Biochemist: Which surface of the target does the binder cover?

Structural biologist: A patch of helices and adjoining loops on a spore cortex-lytic enzyme from Eubacteriales. Every structure and every change in binding here is a prediction, not a measurement.

Biochemist: The binder is a nanobody, and numbering is sequential along each chain.

The target, possibly one domain of the enzyme: MGPQTLKALGLTGGAPPSTGDLDIQLLAKVISAESRDEPYVGQVAVGAVIMNRIEHPSFPNTLPGVVYQPGAFTCMDDGQIDQPIADSCYRAAADALAGVDPSGGAVYYYNPETATNKWIRGLPIIKTIGKHVFCSAS

The starting binder: QVQLQESGGGLVQAGGSLRLSCAASGNTSGIRYMGWYRQAPGKEREFVAGIRGRLTFYADSVKGRFTISRDNAKNTVYLQMNSLKPEDTAVYYCAAALTTGESLYWGQGTQVTVSS

Predicted structure:
């Protein structure tokens, strides 16, 4: 697949990925933007959260749907998504796609030092990895 | 536990094609993911292609040229490699993961050499 165009993979109603092709570049980009300064296991955990959402009935079932869900990832709003992808985050994306999940099945995470959202801070905590607290739904 | 056996590697001219196979044996119940990785001399092992359920995914460098497929009845994954380039020269490794979130199981690797 050429350049990572999200329109081609799942944003058009007429061309859902019938083969399920998944853009590892987009996944690596989000992992890097959200966790480039985190330990490697934390980078894989962020990728795993994204993959867990794709498979969860309460979330969109495509990578672009999950990634571009409004308010889902701060990196979409603060320009971090435009930074170069850290090398380790390509490998972390591949591990997450393979199903490696250090988060314990989490579908949410937050940084307790910066998060202001009361709702997310009230979710059941699974574990903390680096600066991120990984949570289940309800 | 799980053993992976790659086959189909060899020497091929640039522009040519090869088909790699990876058969899983042993305790194969619960294999959810199978994938291909490669390692060129002096480089780190890198992801090439993977399949997990109905989802397939590819490294940008092989997209449009390589196709991964799976025969669930045989616990076998294939990598059809078309339009091969000298930079595709590497040892290709098959990997598998179980549904329990554990690390990858690896095959022994098969050499692919693309001559110009």
């Amino acid at each position: 697949m050429g350049p990572q165009t999200l329109k081609a993979l799942g944003l058009t109603g007429g061309a859902p990925p019938s083969t399920g092709d998944l853009d590892i570049q987009l996944l690596a980009k989000v992992i890097s933007a959200e966790s480039r300064d985190e330990p490697y296991v934390g980078q894989v955990a962020v990728g795993a959260v994204i993959m867990n959402r794709i498979e969860h009935p309460s979330f969109p079932n495509t990578l672009p749907g999950v990634v571009y869900q409004p308010g889902a990832f701060t990196c979409m709003d603060d320009g971090q998504i435009d930074q170069p992808i850290a090398d380790s985050c390509y490998r972390a994306a591949a591990d997450a796609l393979a199903g490696v999940d250090p988060s314990g099945g989490a579908v949410y995470y937050y940084n307790p030092e910066t998060a202001t959202n009361k709702w997310i801070r009230g979710l059941p905590i699974i574990k903390t990895i680096g600066k991120h607290v990984f949570c289940s739904a309800s | 536990q799980v053993q992976l056996q790659e086959s189909g590697g060899g020497l091929v001219q640039a522009g040519g094609s090869l088909r790699l196979s990876c058969a899983a044996s042993g305790n194969t119940s619960g294999i959810r993911y199978m994938g291909w990785y490669r390692q060129a001399p002096g480089k780190e092992r890198e992801f090439v292609a993977g399949i997990r359920g109905r989802l397939t995914f590819y490294a940008d460098s092989v997209k449009g040229r390589f196709t991964i497929s799976r025969d669930n009845a045989k616990n076998t994954v294939y990598l059809q490699m078309n339009s091969l380039k000298p930079e595709d020269t590497a040892v290709y490794y098959c990997a598998a993961a179980l549904t329990t979130g554990e690390s990858l199981y690896w095959g022994q690797g098969t050499q692919v050499t693309v001559s110009s």

If the binder's CDR3 carried the mutation L104I, would binding suffer?

Structural biologist: Yes, predicted binding suffers. Neither the start nor this variant docks in a reliable pose, so contacts can't say why. The start remains the incumbent, our best design so far.

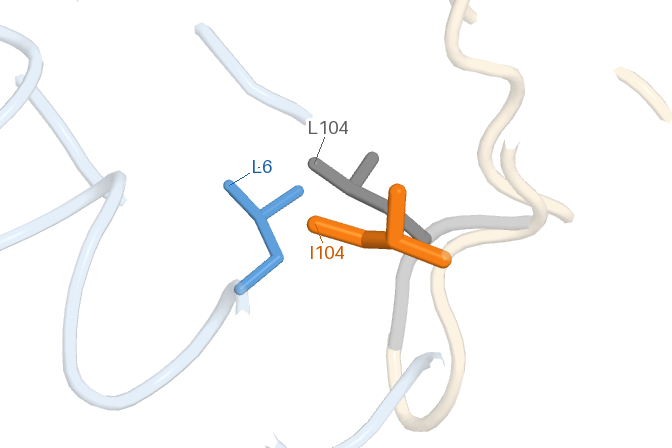
L104I near the target's L6, with the old binder laid onto the new pose, the old side chain gray, the new one orange and target residues blue. Only one of the repeated predictions is pictured each time, with dashes for its possible hydrogen bonds; the discussion ignores those that don't recur across predictions.

Biochemist: With T56I in CDR2, would the binder hold on more firmly?

Structural biologist: No, about as firmly in the prediction. Replacing the hydroxyl with more hydrocarbon leaves the pose unsettled, and we keep threonine.

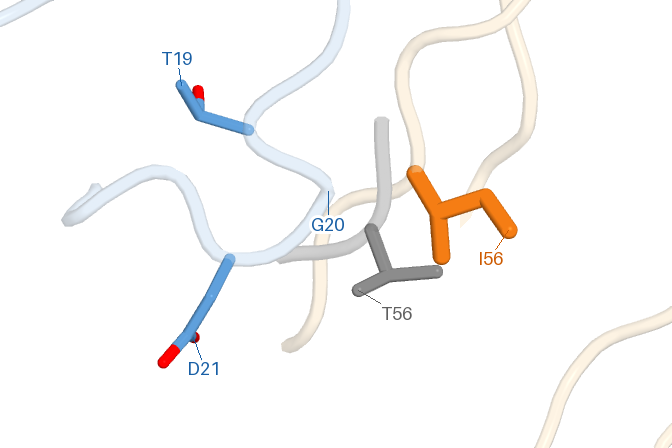
T56I with the target's T19, G20 and D21.

Biochemist: Does L104W cost us anything?

Structural biologist: Yes, computed binding drops. The placement is still uncertain, so I can only say that leucine fares better than either isoleucine or a large aromatic ring.

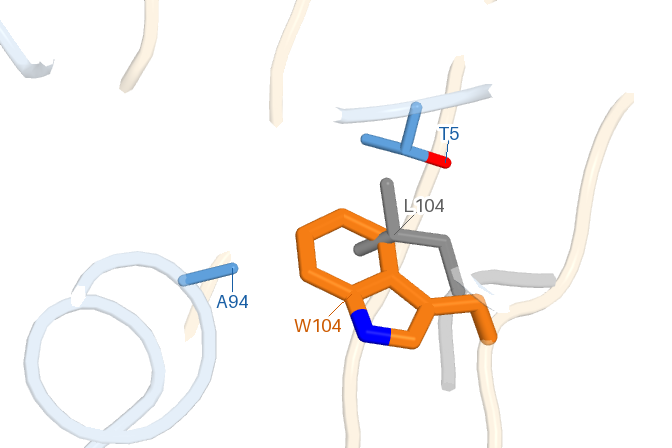
L104W with the target's T5 and A94, the old binder laid onto the new pose.

Biochemist: True or false: Y58E, in CDR2, binds less tightly than the incumbent.

Structural biologist: True, as modelled. An aromatic ring gives way to a negative charge, but there is no dependable interface to explain the loss.

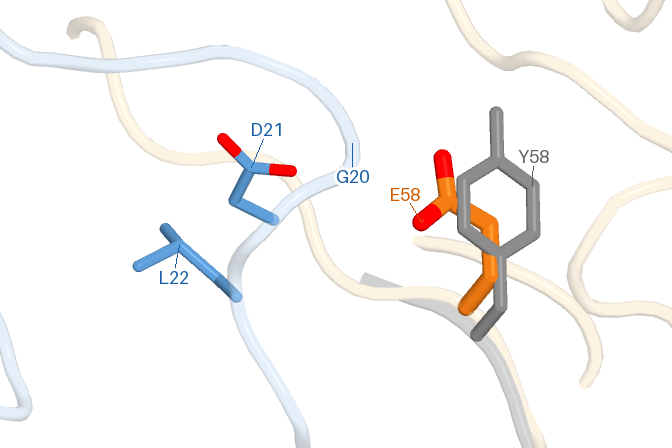
Y58E with the target's G20, D21 and L22.

Biochemist: If we introduce F57N next door, should we expect improvement?

Structural biologist: No, expect a decline. A small polar amide replaces a hydrophobic ring, and the docking stays too doubtful to interpret.

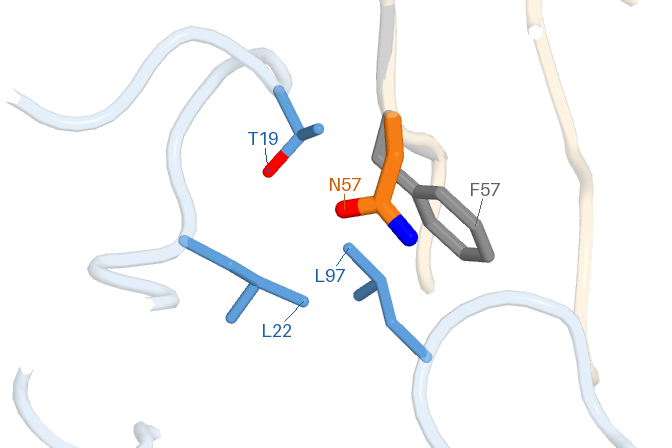
F57N with the target's T19, L22 and L97, the old binder laid onto the new pose.

Biochemist: Would binding suffer with R52S, also in CDR2?

Structural biologist: Yes, it is predicted to weaken. Serine gives up arginine's reach and charge, though neither design has contacts I can trust. The start is still the incumbent.

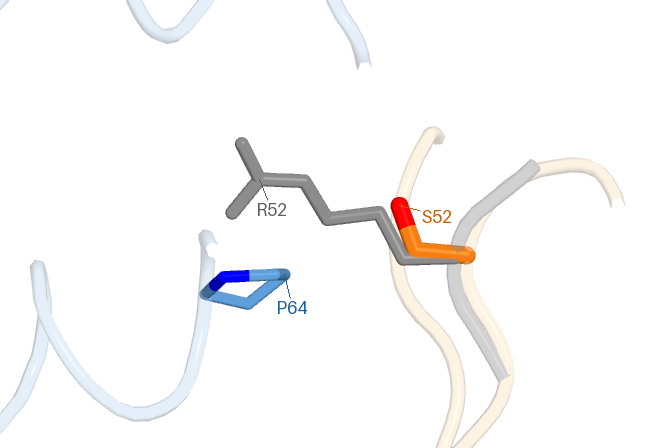
R52S with the target's P64, the old binder laid onto the new pose.

Biochemist: Would A97N in CDR3 give a firmer hold?

Structural biologist: Yes, a far firmer one by prediction. The binder now settles into a credible pose, with its N97 hydrogen-bonding to the backbone of the target's A98. Alanine's methyl group cannot make that bond, so the amide plausibly helps anchor the loop. This variant becomes the incumbent.

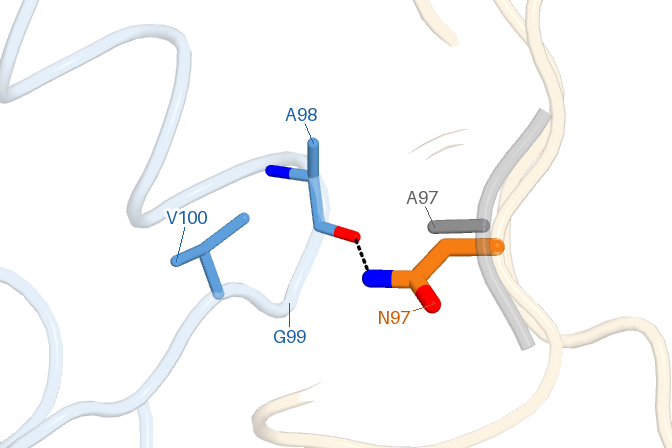
A97N with the target's A98, G99 and V100.

Biochemist: Is there a cost to T100D, further along that loop?

Structural biologist: No, predicted binding holds. The binder's T100 rests against the target's D101, while aspartate finds no lasting partner. That contact seems dispensable, but with nothing gained, threonine stays.

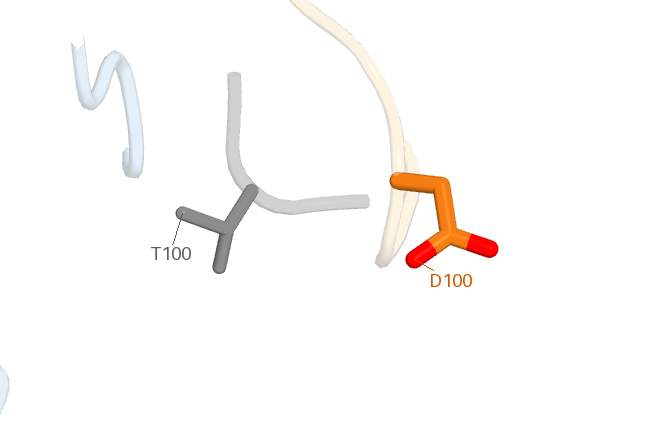
T100D, the old binder laid onto the new pose, with no target residue close enough to draw.

Biochemist: True or false: E102N, in CDR3, loosens the incumbent's grip.

Structural biologist: False; the computed grip tightens. The binder's E102 only grazes the target's V100, whereas N102 lies against the target's D101 and hydrogen-bonds to its backbone. A neutral amide probably suits that acidic neighbor better than another carboxylate. The binder's D60 loses its hydrogen bond to the target's Q25, yet we carry E102N forward alongside A97N.

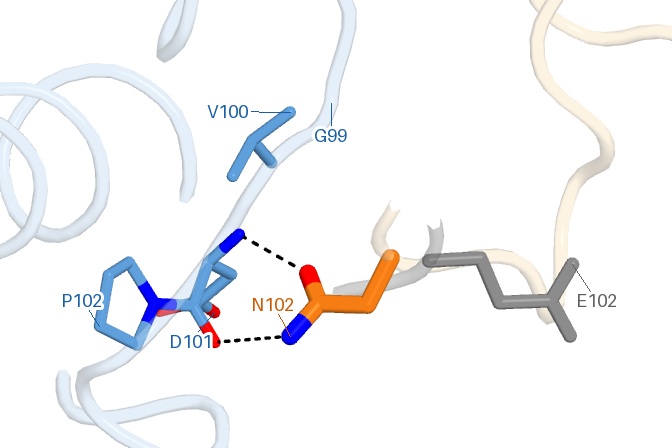
E102N with the target's G99, V100, D101 and P102.

Biochemist: Should we expect N97L to improve the binder?

Structural biologist: No, expect weaker binding. Leucine nestles against the target's G99 and V100 but cannot hydrogen-bond to the A98 backbone. The binder's R52 also loses its bond to the backbone of the target's A96. With both alanine and leucine trailing asparagine, I infer that this position needs the polar bond more than bulk.

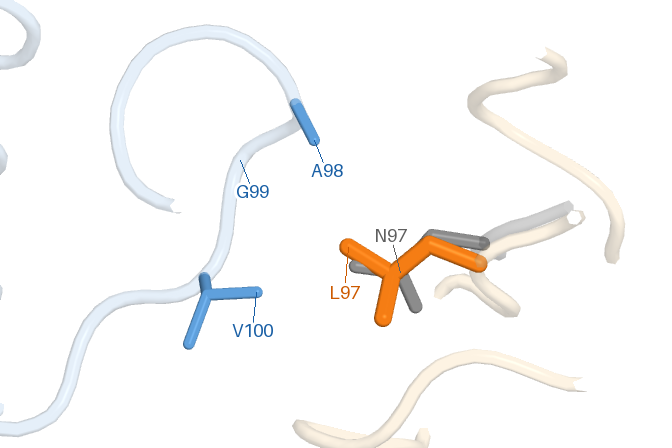
N97L with the target's A98, G99 and V100.

Biochemist: If CDR1 carried G30S, would binding suffer?

Structural biologist: No, it holds steady in the model. Neither glycine nor serine touches the target consistently, which fits the indifference. The incumbent stands.

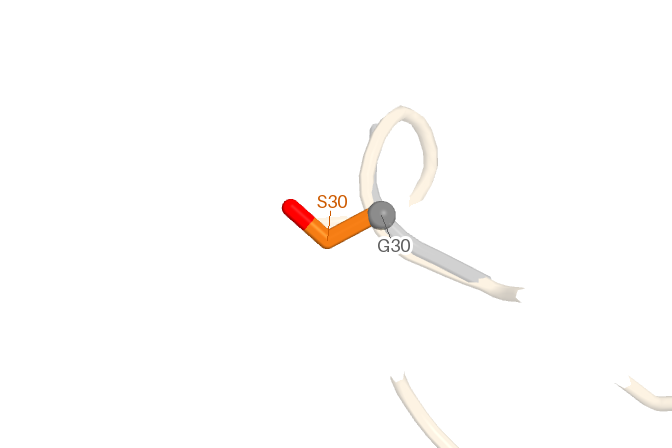
G30S, with no target residue close enough to draw.

Biochemist: Would the binder hold more firmly with F57Y?

Structural biologist: No, less firmly, the prediction says. Both rings sit against the target's L22 and L97, and tyrosine adds hydrogen bonds to the backbone of the target's L97 and A98. Those contacts alone don't explain a decline. Perhaps burying a hydroxyl costs more than the bonds repay, which would fit polar asparagine's poor showing here too.

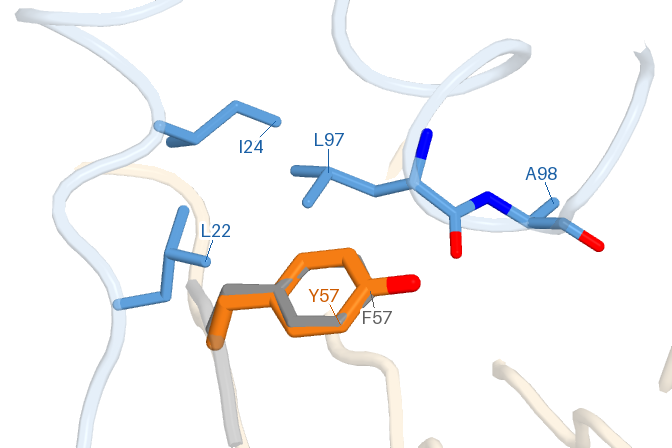
F57Y with the target's L22, I24, L97 and A98.

Biochemist: Does R52H cost us binding?

Structural biologist: Yes, the predicted loss is large. The binder's R52 forms a salt bridge with the target's E55 and hydrogen-bonds to the backbone of its A96 and L97. Histidine manages hydrogen bonds to E55 and the L97 backbone, but loses the salt bridge and the A96 bond. New packing between the binder's Y33 and the target's L97 doesn't compensate. A short, mostly neutral ring apparently cannot span the same partners.

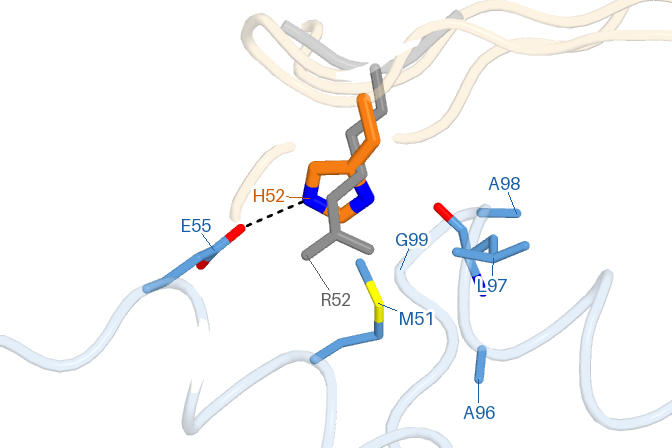
R52H with the target's M51, E55, A96 and L97.

Biochemist: True or false: Y33F, in CDR1, binds less tightly than the incumbent.

Structural biologist: False; modelled binding is roughly equal. Either ring leans on the target's A98, so the hydroxyl looks unnecessary. Elsewhere, the binder's R52 gains packing against the target's M51 and its D60 regains the bond to the target's Q25, while its E44 loses a salt bridge with the target's R91. We keep tyrosine.

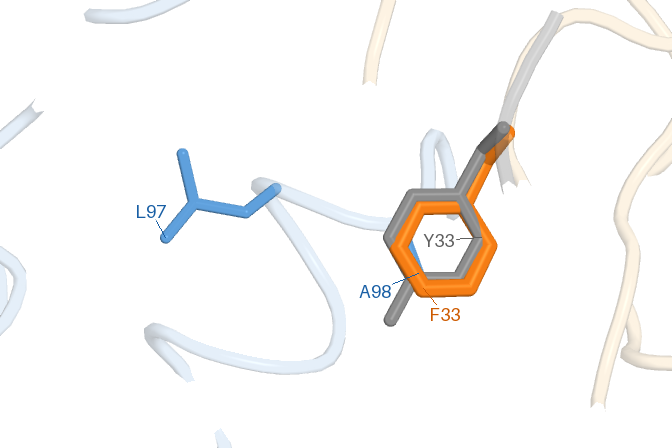
Y33F with the target's L97 and A98.

Biochemist: If we introduce F57L, should we expect improvement?

Structural biologist: Yes, improvement is expected. Leucine keeps the contacts with the target's L22 and L97 and also reaches its I24. The binder's Y33 and R52 now press against the target's L97, and its R54 hydrogen-bonds to the backbone of the target's I54. In exchange, the binder's E44 loses its salt bridge with the target's R91, and its N102 stops packing against the target's D101.

Taken with asparagine and tyrosine, this suggests a hydrophobic patch best fitted by a compact, branched, nonpolar side chain. F57L joins the incumbent.

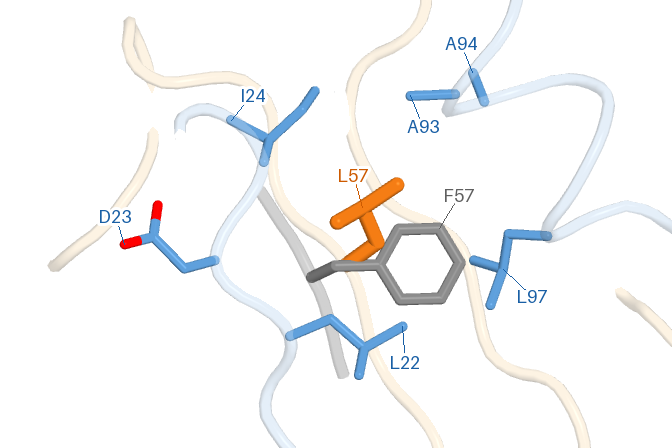
F57L with the target's L22, I24 and L97.

Biochemist: Would binding suffer with L55V, in the same loop?

Structural biologist: Yes, severely, according to the prediction. The binder's L55 spans the target's G20, L22, I54 and E55. Valine keeps L22 and picks up the target's L97, but loses the rest. It is probably too short to bridge the target's loop and helix, so leucine stays.

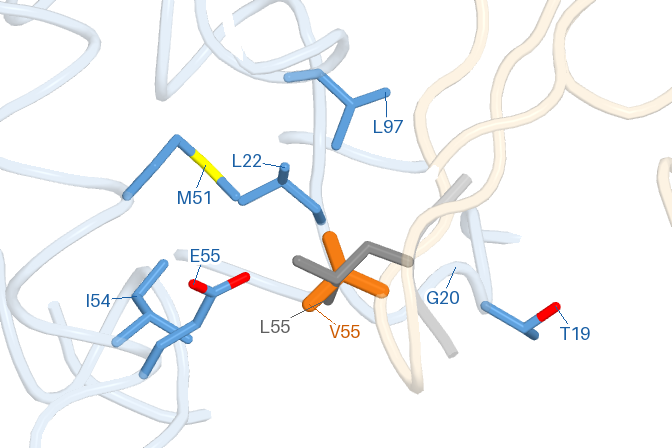
L55V with the target's G20, L22, I54, E55 and L97.

Biochemist: Would R52Q make the hold firmer?

Structural biologist: No, far weaker as computed. Arginine provides the salt bridge to the target's E55, bonds to the backbone of its A96 and L97, and packing against L97. With glutamine, the binder no longer has a reliable pose. Serine, histidine and glutamine all fall short, which suggests that arginine's length, charge and several hydrogen-bond donors work together.

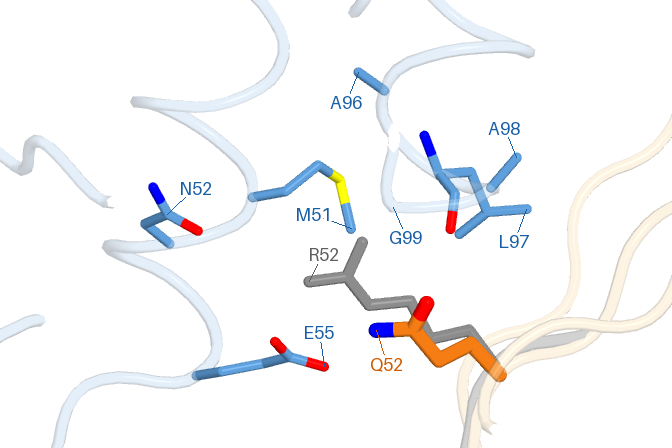
R52Q with the target's E55, A96 and L97, the variant laid onto the earlier design's pose.

Biochemist: Which design comes out best overall?

Structural biologist: The one carrying A97N, E102N and F57L. It is predicted to bind far better than the start, with a confidently modelled interface.

Its sequence: QVQLQESGGGLVQAGGSLRLSCAASGNTSGIRYMGWYRQAPGKEREFVAGIRGRLTLYADSVKGRFTISRDNAKNTVYLQMNSLKPEDTAVYYCAANLTTGNSLYWGQGTQVTVSS

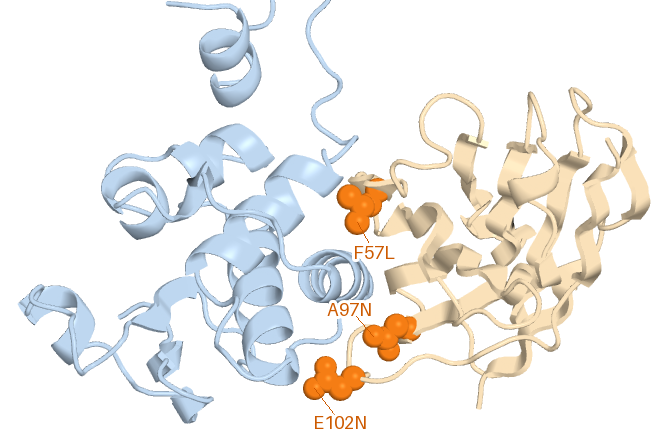
The whole final complex, target pale blue and binder pale orange, with side chains that differ from the start as orange spheres.

Biochemist: So what does this target want from a binder?

Structural biologist: The predictions favor a hydrophobic center ringed by polar bonds, many to the target's backbone. In CDR2, they favor arginine at 52 for the target's E55, A96 and L97, leucine at 55 to reach from L22 to I54, and leucine at 57 against L22, I24 and L97. In CDR3, they favor asparagines at 97 and 102, bonding to the backbone of the target's A98 and D101.

The binder's position 33 takes either tyrosine or phenylalanine, and its T56 pairs backbone to backbone with the target's G20 and L22. Other modelled contacts go untested by mutation: the binder's R32 with the target's E55, R54 with I54 and N61, and the framework's F47 with I24 and A94 and D60 with Q25.

The predictions argue against replacing the binder's R52, shortening its L55, putting polar groups at 57, or having a nonpolar side chain at 97 or glutamate at 102.